# Recognizing an Arc-like DNA binding domain with a nanobody

A surface that mixes proline rings, tyrosines, exposed backbone and charges of both signs poses a problem of matching. A binder must cover the nonpolar parts while supplying partners for the polar groups it takes out of water. Here the binder is a nanobody (VHH), and the surface belongs to an Arc-like DNA binding domain-containing protein from Sphingomonadales, possibly represented by just one domain. Every structure and binding outcome below is computed, and none has been measured.

Target: MRRKRQALYEADFVQCKVQIPVSFGERLKELKAAHKMRGLDNVVSAMIRKVEANYSPDDLVAPPPPEDHMNLKQIAIHIPREHHAFLEAVAHRNRGVTLGTALETVGAYVKDLTPAPVQLALIENEDTASG

Starting nanobody: QVQLQESGGGLVQAGGSLRLSCAASGNTDIINMMGWYRQAPGKEREFVAAIFSNGDTKYADSVKGRFTISRDNAKNTVYLQMNSLKPEDTAVYYCASNGRKYWGQGTQVTVSS

Computed backbone of the complex, before any changes:
Amino acid sequence: MRRKRQALYEADFVQCKVQIPVSFGERLKELKAAHKMRGLDNVVSAMIRKVEANYSPDDLVAPPPPEDHMNLKQIAIHIPREHHAFLEAVAHRNRGVTLGTALETVGAYVKDLTPAPVQLALIENEDTASG
Amino acid sequence: QVQLQESGGGLVQAGGSLRLSCAASGNTDIINMMGWYRQAPGKEREFVAAIFSNGDTKYADSVKGRFTISRDNAKNTVYLQMNSLKPEDTAVYYCASNGRKYWGQGTQVTVSS
Repeated sequence: MRRKRQALYEADFVQCKVQIPVSFGERLKELKAAHKMRGLDNVVSAMIRKVEANYSPDDLVAPPPPEDHMNLKQIAIHIPREHHAFLEAVAHRNRGVTLGTALETVGAYVKDLTPAPVQLALIENEDTASG
Repeated sequence: QVQLQESGGGLVQAGGSLRLSCAASGNTDIINMMGWYRQAPGKEREFVAAIFSNGDTKYADSVKGRFTISRDNAKNTVYLQMNSLKPEDTAVYYCASNGRKYWGQGTQVTVSS
């Protein structure tokens, strides 16, 4: 039963390989440590979840490249299929930039990560970014 | 809910300067980006400039070196200093915040040759 549920859960995740500036990778590691998360996948999913609660992909404007934009590293993360689709839509809306740039873009719109997810009932009753 | 109010538009001769302002009100604590777009008659709205909460700025190639975006955080206001204006800069200029999520009503800029 546990392995059957785990396989169904894992079937909803996709591997996403992204090229990101080293500085952005360091930011992800800092967020992981500050929020005591298990892995970079969890950080990325939390960022996307927070942003998609308040934005459509069409809202997001990609920030300028950071100073180290030519110093890239690849990371491989496993994220929910819906989060991968969100990044693809962000990339498309910003003239087809890479998924790495889409992830950086999502990062520019995250003010804080919360340790607990926002419940749907609370979202329906509150329409503020701080909510 | 963020409300945006532009001001400072008008008529100016080519080579001249103009400064636009955009004041934000409402739930301003959520603002992470403010910017300017413009729309000339018969054309689609195009990006002009943006300033992000960390101070980073972004400009369209057509305005680099001539336009400067700045922000007064205490007033939740951004400014667009437009120098060396050209007739092709004629457009309605719109303020936006939180990317393309919130919009002002626009202010007309007309540059005469």

Residues are numbered sequentially along each chain, not by an antibody scheme. On the target, the site comprises a stretch from Asn54 to Pro64, passing from helix into loop, together with Arg93 and a patch around Tyr109 and Lys111. Each round mutates the working design, the best nanobody so far, and is judged against it.

## Round 1: D29L

The nanobody's Asp29, in CDR1, only grazes the target's Lys111. With leucine in its place, predicted binding is sharply reduced, and no reliable complex emerges. Losing a negative charge near lysine could matter, but so faint a contact hardly explains the result.

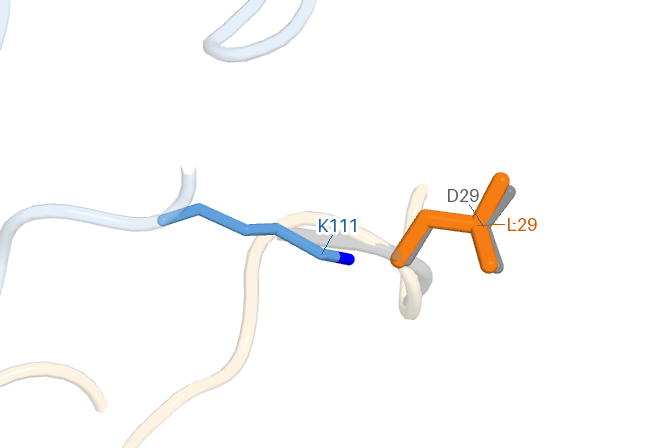
D29L near the target's Lys111, overlaid on the earlier pose, with the old side chain gray, the new one orange and target residues blue. Only one of the repeated predictions is pictured each time, with dashes for its possible hydrogen bonds; the text follows the consensus of the predictions, so the two can differ.

## Round 2: D29Y+T57R+N98P+G99Y

The nanobody's Asn98, in CDR3, rests against the target's Tyr55 and hydrogen-bonds to it. The other mutated residues make glancing contacts with the target: Asp29 with Lys111, Thr57 with Pro64, and Gly99 with Asp59, Val61 and Tyr109.

The variant ranks far lower and has no dependable placement. Proline removes the bonding amide and tyrosine may crowd the space beside the glycine, although neither can be singled out.

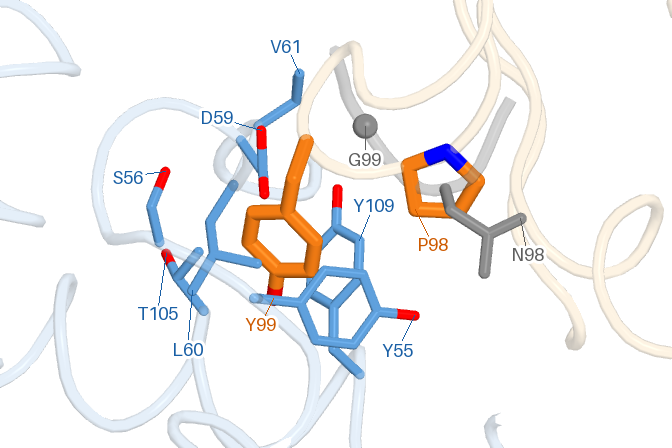
G99Y and N98P, overlaid on the earlier pose, near the target's Tyr55, Asp59, Val61 and Tyr109.

## Round 3: D29Y+N32S+D56N+R100K

Besides Asp29, this set changes the nanobody's Asn32, which hydrogen-bonds to the target's Tyr55 and Tyr109 backbone, and its Asp56, which lies against the target's Pro64. It also replaces Arg100, which hydrogen-bonds to the target backbone at Asp58, Asp59 and Leu60 and leans on Val61 and Arg93.

The calculation strongly disfavors the combination, leaving its pose uncertain. Lysine keeps arginine's charge without its broad array of hydrogen-bond donors, one possible cause among several.

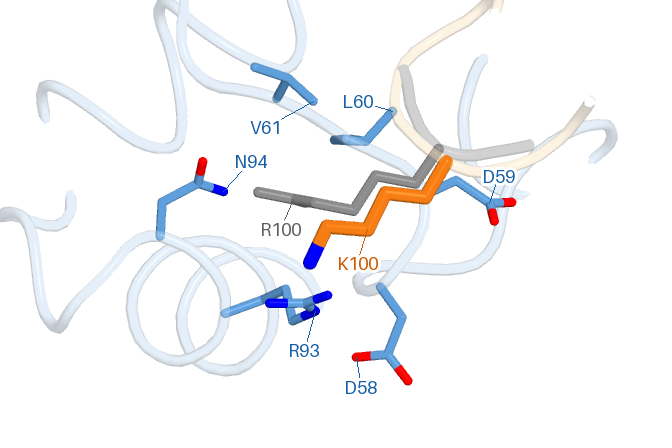
R100K, overlaid on the earlier pose, beside the target's Asp58 to Val61 and Arg93.

## Round 4: I30D+T57Y+K58F+K101W

The nanobody's Lys58 and Lys101 hydrogen-bond to the target backbone at Ala62 and Asn54, respectively, and Lys101 also lies along the target's Tyr55 and Asp59. Ile30 skims the target's Tyr55 and Lys111, and Thr57 its Pro64.

The modelled interaction gets much weaker, with no convincing arrangement of the chains. Rigid rings may be poor substitutes for flexible lysines reaching toward backbone oxygens, but the effects are entangled.

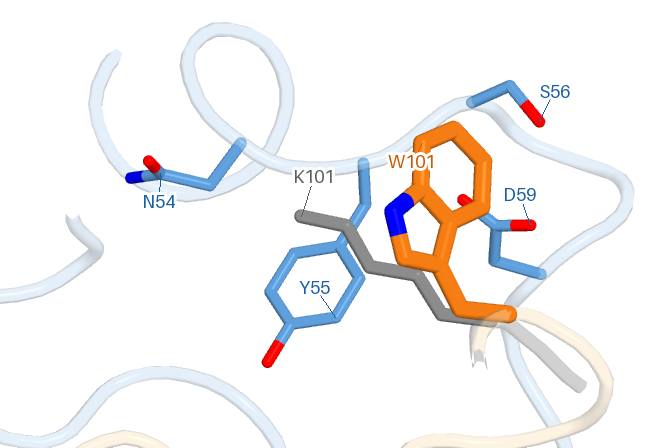
K101W, overlaid on the earlier pose, near the target's Asn54, Tyr55 and Asp59.

## Round 5: R100W

The nanobody's Arg100 bonds to the target backbone from Asp58 to Leu60, but also sits near the like charge of the target's Arg93. Tryptophan removes that pairing of charges.

This variant ranks far lower, and its position on the target is unresolved. Any relief from repulsion is apparently outweighed by losing the guanidinium group, whose reach and hydrogen bonding an indole ring cannot copy.

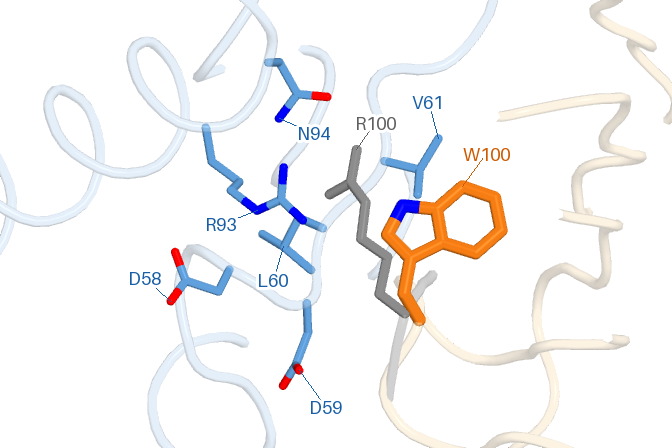
R100W, overlaid on the earlier pose, with the target's Asp58 to Val61 and Arg93.

## Round 6: D29E

Glutamate lengthens the nanobody's Asp29 by one methylene, keeping the negative charge at the edge of the target's Lys111. Predicted binding is greatly reduced, and the complex cannot be placed with confidence.

Charge alone therefore cannot account for round 1. Aspartate's short side chain may help shape CDR1, though the contacts do not show this.

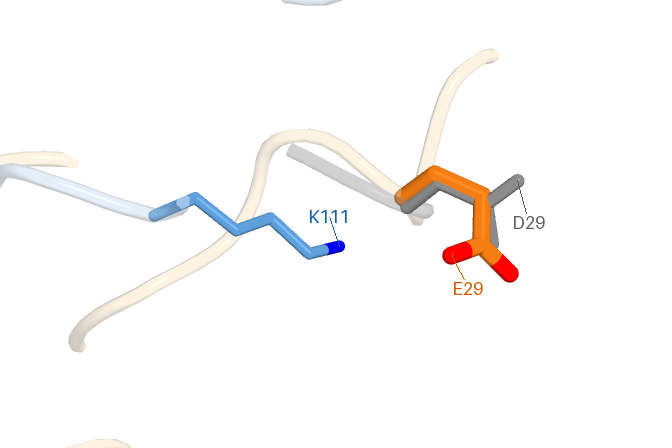
D29E, overlaid on the earlier pose, near the target's Lys111.

## Round 7: R100N

Asparagine offers a small, neutral hydrogen-bonding group where the nanobody's Arg100 meets the target backbone from Asp58 to Leu60. It is heavily disfavored by the calculation, which finds no trustworthy pose. With both a large ring and a short amide faring badly, the position seems to need arginine's combination of length, charge and donors.

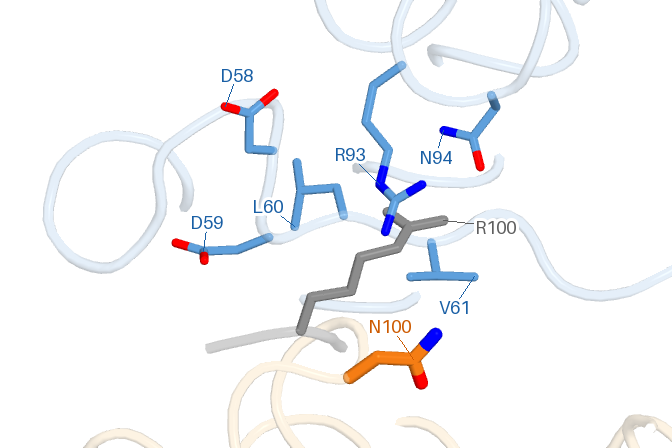
R100N beside the target's Asp58 to Val61 and Arg93.

## Round 8: N27H+D29I+N32A+D56W

The nanobody's Asn27 and Asp29 brush the target's Ala129 and Lys111, respectively. Its Asn32 bonds to the target's Tyr55 and Tyr109, and its Asp56 meets the target's Pro64.

The set ranks far below the working design and yields no reliable structure. Tryptophan often stacks well on proline, but that idea gets no clean test, since losing Asp29 has been costly by itself.

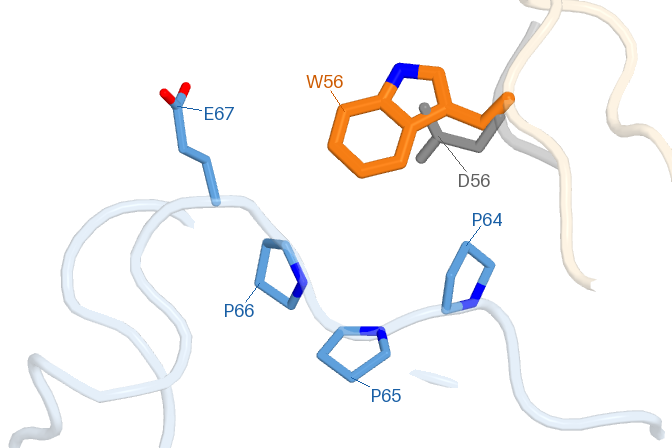
D56W, overlaid on the earlier pose, near the target's Pro64, Pro65, Pro66 and Glu67.

## Round 9: N27K+M33F+D56S+K101T

Here the nanobody's Met33, which rests on the target's Val61, changes along with Lys101, which bonds to the target's Asn54 backbone. So do the peripheral Asn27 and the Asp56 that touches the target's Pro64.

The modelled interaction becomes far weaker, and no pose is well supported. Threonine is probably too short to stand in for lysine, but the other mutations may contribute.

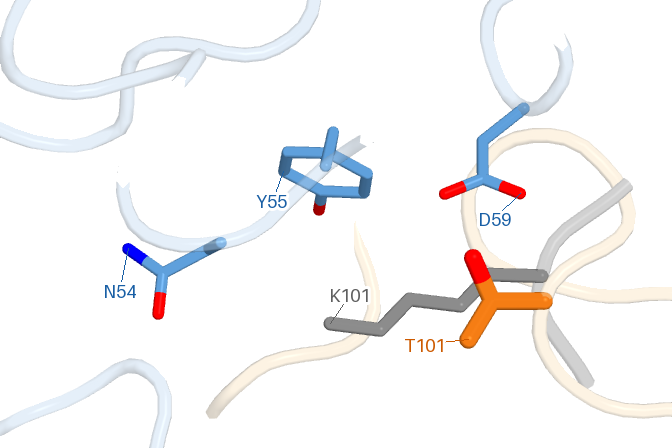
K101T, overlaid on the earlier pose, with the target's Asn54, Tyr55 and Asp59.

## Round 10: N32V+F52W+S53D+D56A

In the nanobody's CDR2, Phe52 covers the target's Pro63, Pro64 and Tyr109, Ser53 has no lasting contact, and Asp56 lies on Pro64. In CDR1, Asn32 hydrogen-bonds to the target's Tyr55 and Tyr109 backbone.

Predicted binding is improved, and this variant becomes the working design.

The new Trp52 spreads along the target's loop from Val61 to Pro64, leaving Tyr109. Val32 gives up the hydrogen bonds and nestles against the target's Tyr109 and Lys111. Ala56 retains the contact with Pro64, while Asp53 just reaches Lys111. Elsewhere, the nanobody's Arg100 loses its bond to the target's Leu60. Better nonpolar coverage plausibly outweighs the lost hydrogen bonds, although the credit belongs to the whole set.

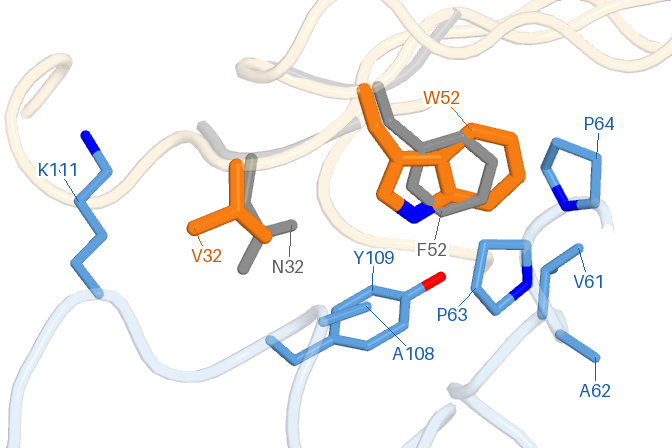
F52W and N32V with the target's Val61 to Pro64, Tyr109 and Lys111.

## Round 11: W52V

The nanobody's Trp52 now spans the target's Val61 to Pro64. Valine, also nonpolar but much smaller, ranks far lower and leaves the binding mode in doubt. Hydrophobicity alone seems insufficient, probably because this proline-rich loop needs a broad, flat face against it.

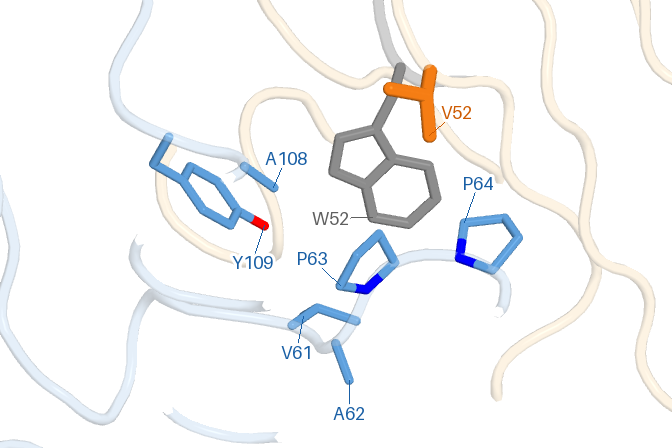
W52V near the target's Val61 to Pro64 and Tyr109.

## Round 12: K101S

This mutation isolates the nanobody's Lys101, which bonds to the target's Asn54 backbone and lies along Tyr55 and Asp59. With serine, the modelled interaction gets much weaker and no credible pose remains. Serine lacks both reach and positive charge, a likely handicap shared by the threonine of round 9.

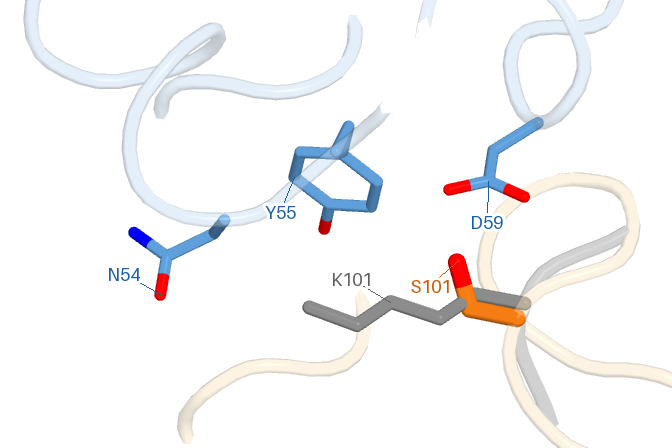
K101S, overlaid on the earlier pose, beside the target's Asn54, Tyr55 and Asp59.

## Round 13: M33E+W52F+D53S+A56D

The nanobody's Trp52, Asp53 and Ala56, which face the target's proline-rich loop and Lys111, revert to their starting identities. Its Met33, against the target's Val61, becomes glutamate.

The calculation disfavors this variant by a wide margin. Phe52 returns to the target's Pro63, Pro64 and Tyr109, while Ser53 grazes Lys111 and Asp56 meets Pro64. Glu33 leaves Val61 and scarcely reaches Tyr109. Reduced loop coverage and a poorly partnered charge could both be responsible.

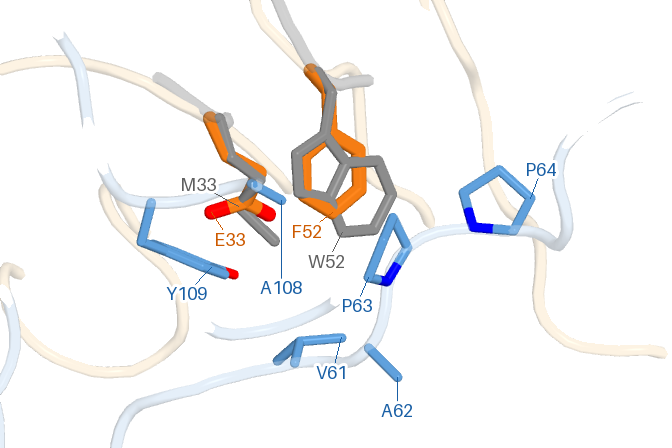
W52F and M33E with the target's Val61 to Pro64 and Tyr109.

## Round 14: M33N

The nanobody's Met33, resting on the target's Val61, is exchanged for a shorter, neutral amide. The variant ranks higher and is carried forward as the working design.

Asn33 sits against the target's Tyr109 and hydrogen-bonds to it, a bond that Glu33 does not make in round 13. A well-placed polar contact appears to be worth more here than methionine's nonpolar one.

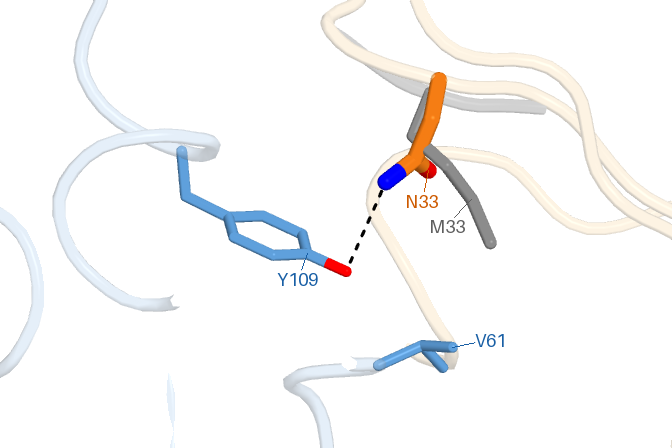
M33N near the target's Val61 and Tyr109.

## Round 15: N98S

Serine shortens the nanobody's Asn98, which both touches and hydrogen-bonds to the target's Tyr55. Predicted binding is reduced.

Ser98 keeps the touch but loses the bond, probably for lack of reach. The nanobody's Arg100 regains its bond to the target's Leu60 backbone, and its Lys101 picks up contact with the target's Asp59, yet these do not compensate.

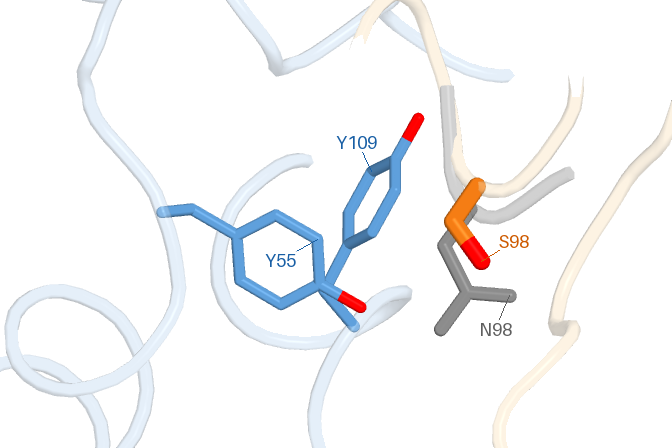
N98S with the target's Tyr55 and Tyr109.

## Round 16: W52A+N98D+G99Y+R100N

These mutations alter the nanobody's Trp52 on the target's proline-rich loop, its Asn98 at Tyr55, its Gly99 near Val61, and its Arg100 along the Asp58 and Asp59 backbone.

The modelled interaction gets far weaker, with no secure pose. That fits the earlier single replacements at positions 52, 98 and 100, without revealing which loss dominates.

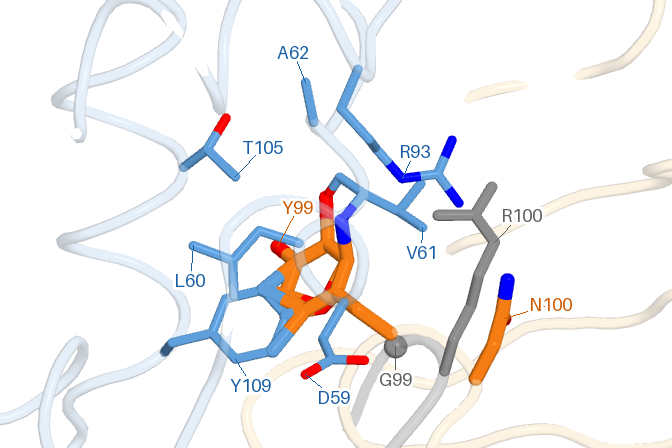
G99Y and R100N near the target's Asp59 to Ala62, Arg93 and Tyr109.

## Round 17: I30S

The nanobody's Ile30 makes only fleeting contact with the target's Lys111. With serine, predicted binding is essentially unchanged, and the working design keeps isoleucine. Ser30 is just as marginal a contact, suggesting that this side chain contributes little.

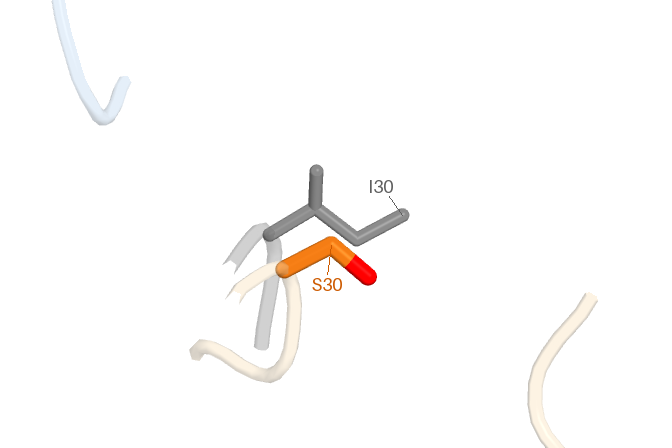
I30S, with no target residue close enough to be drawn.

## What the target wants from a binder

The best design is that of round 14, carrying N32V+M33N+F52W+S53D+D56A. It ranks far above the start, and its interface is predicted with confidence.

Final nanobody: QVQLQESGGGLVQAGGSLRLSCAASGNTDIIVNMGWYRQAPGKEREFVAAIWDNGATKYADSVKGRFTISRDNAKNTVYLQMNSLKPEDTAVYYCASNGRKYWGQGTQVTVSS

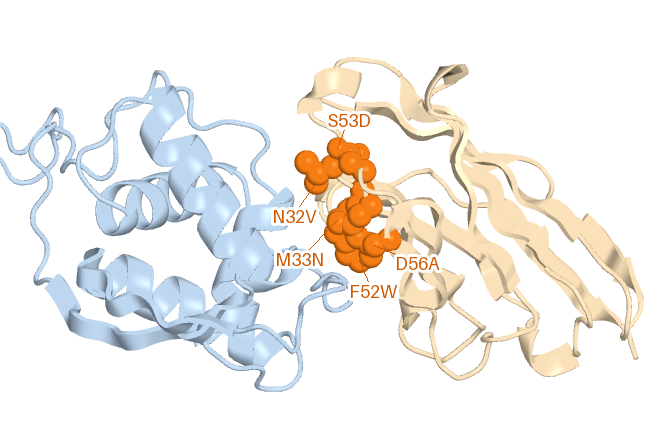
The final complex, with the target pale blue, the nanobody pale orange and side chains that differ from the start as orange spheres.

The predictions favor a broad aromatic face at nanobody position 52, where tryptophan covers the target's Val61 to Pro64. They also favor short, neutral amides at positions 33 and 98, hydrogen-bonding to the target's Tyr109 and Tyr55. Long, positive side chains suit the target's exposed backbone: Arg100 reaches Asp58 and Lys101 reaches Asn54. Lys58 does the same at Ala62, though it is never tested alone.

The nanobody's Val32, Asp53 and Ala56 are supported only as part of a set. In the final model, Val32 lies against the target's Tyr109 and Lys111, and Ala56 against Pro64. The target's Lys111 also forms a salt bridge with Asp53 and backbone hydrogen bonds with the nanobody's Asp29 and Ile31.

The calculations argue against shrinking the nanobody's Trp52, Asn98 or Lys101, and against replacing Arg100 despite the like charge nearby. They also argue for leaving Asp29 alone. Serine is tolerated at position 30 while even glutamate is disfavored at 29, so a faint contact does not by itself mark a position as free to change.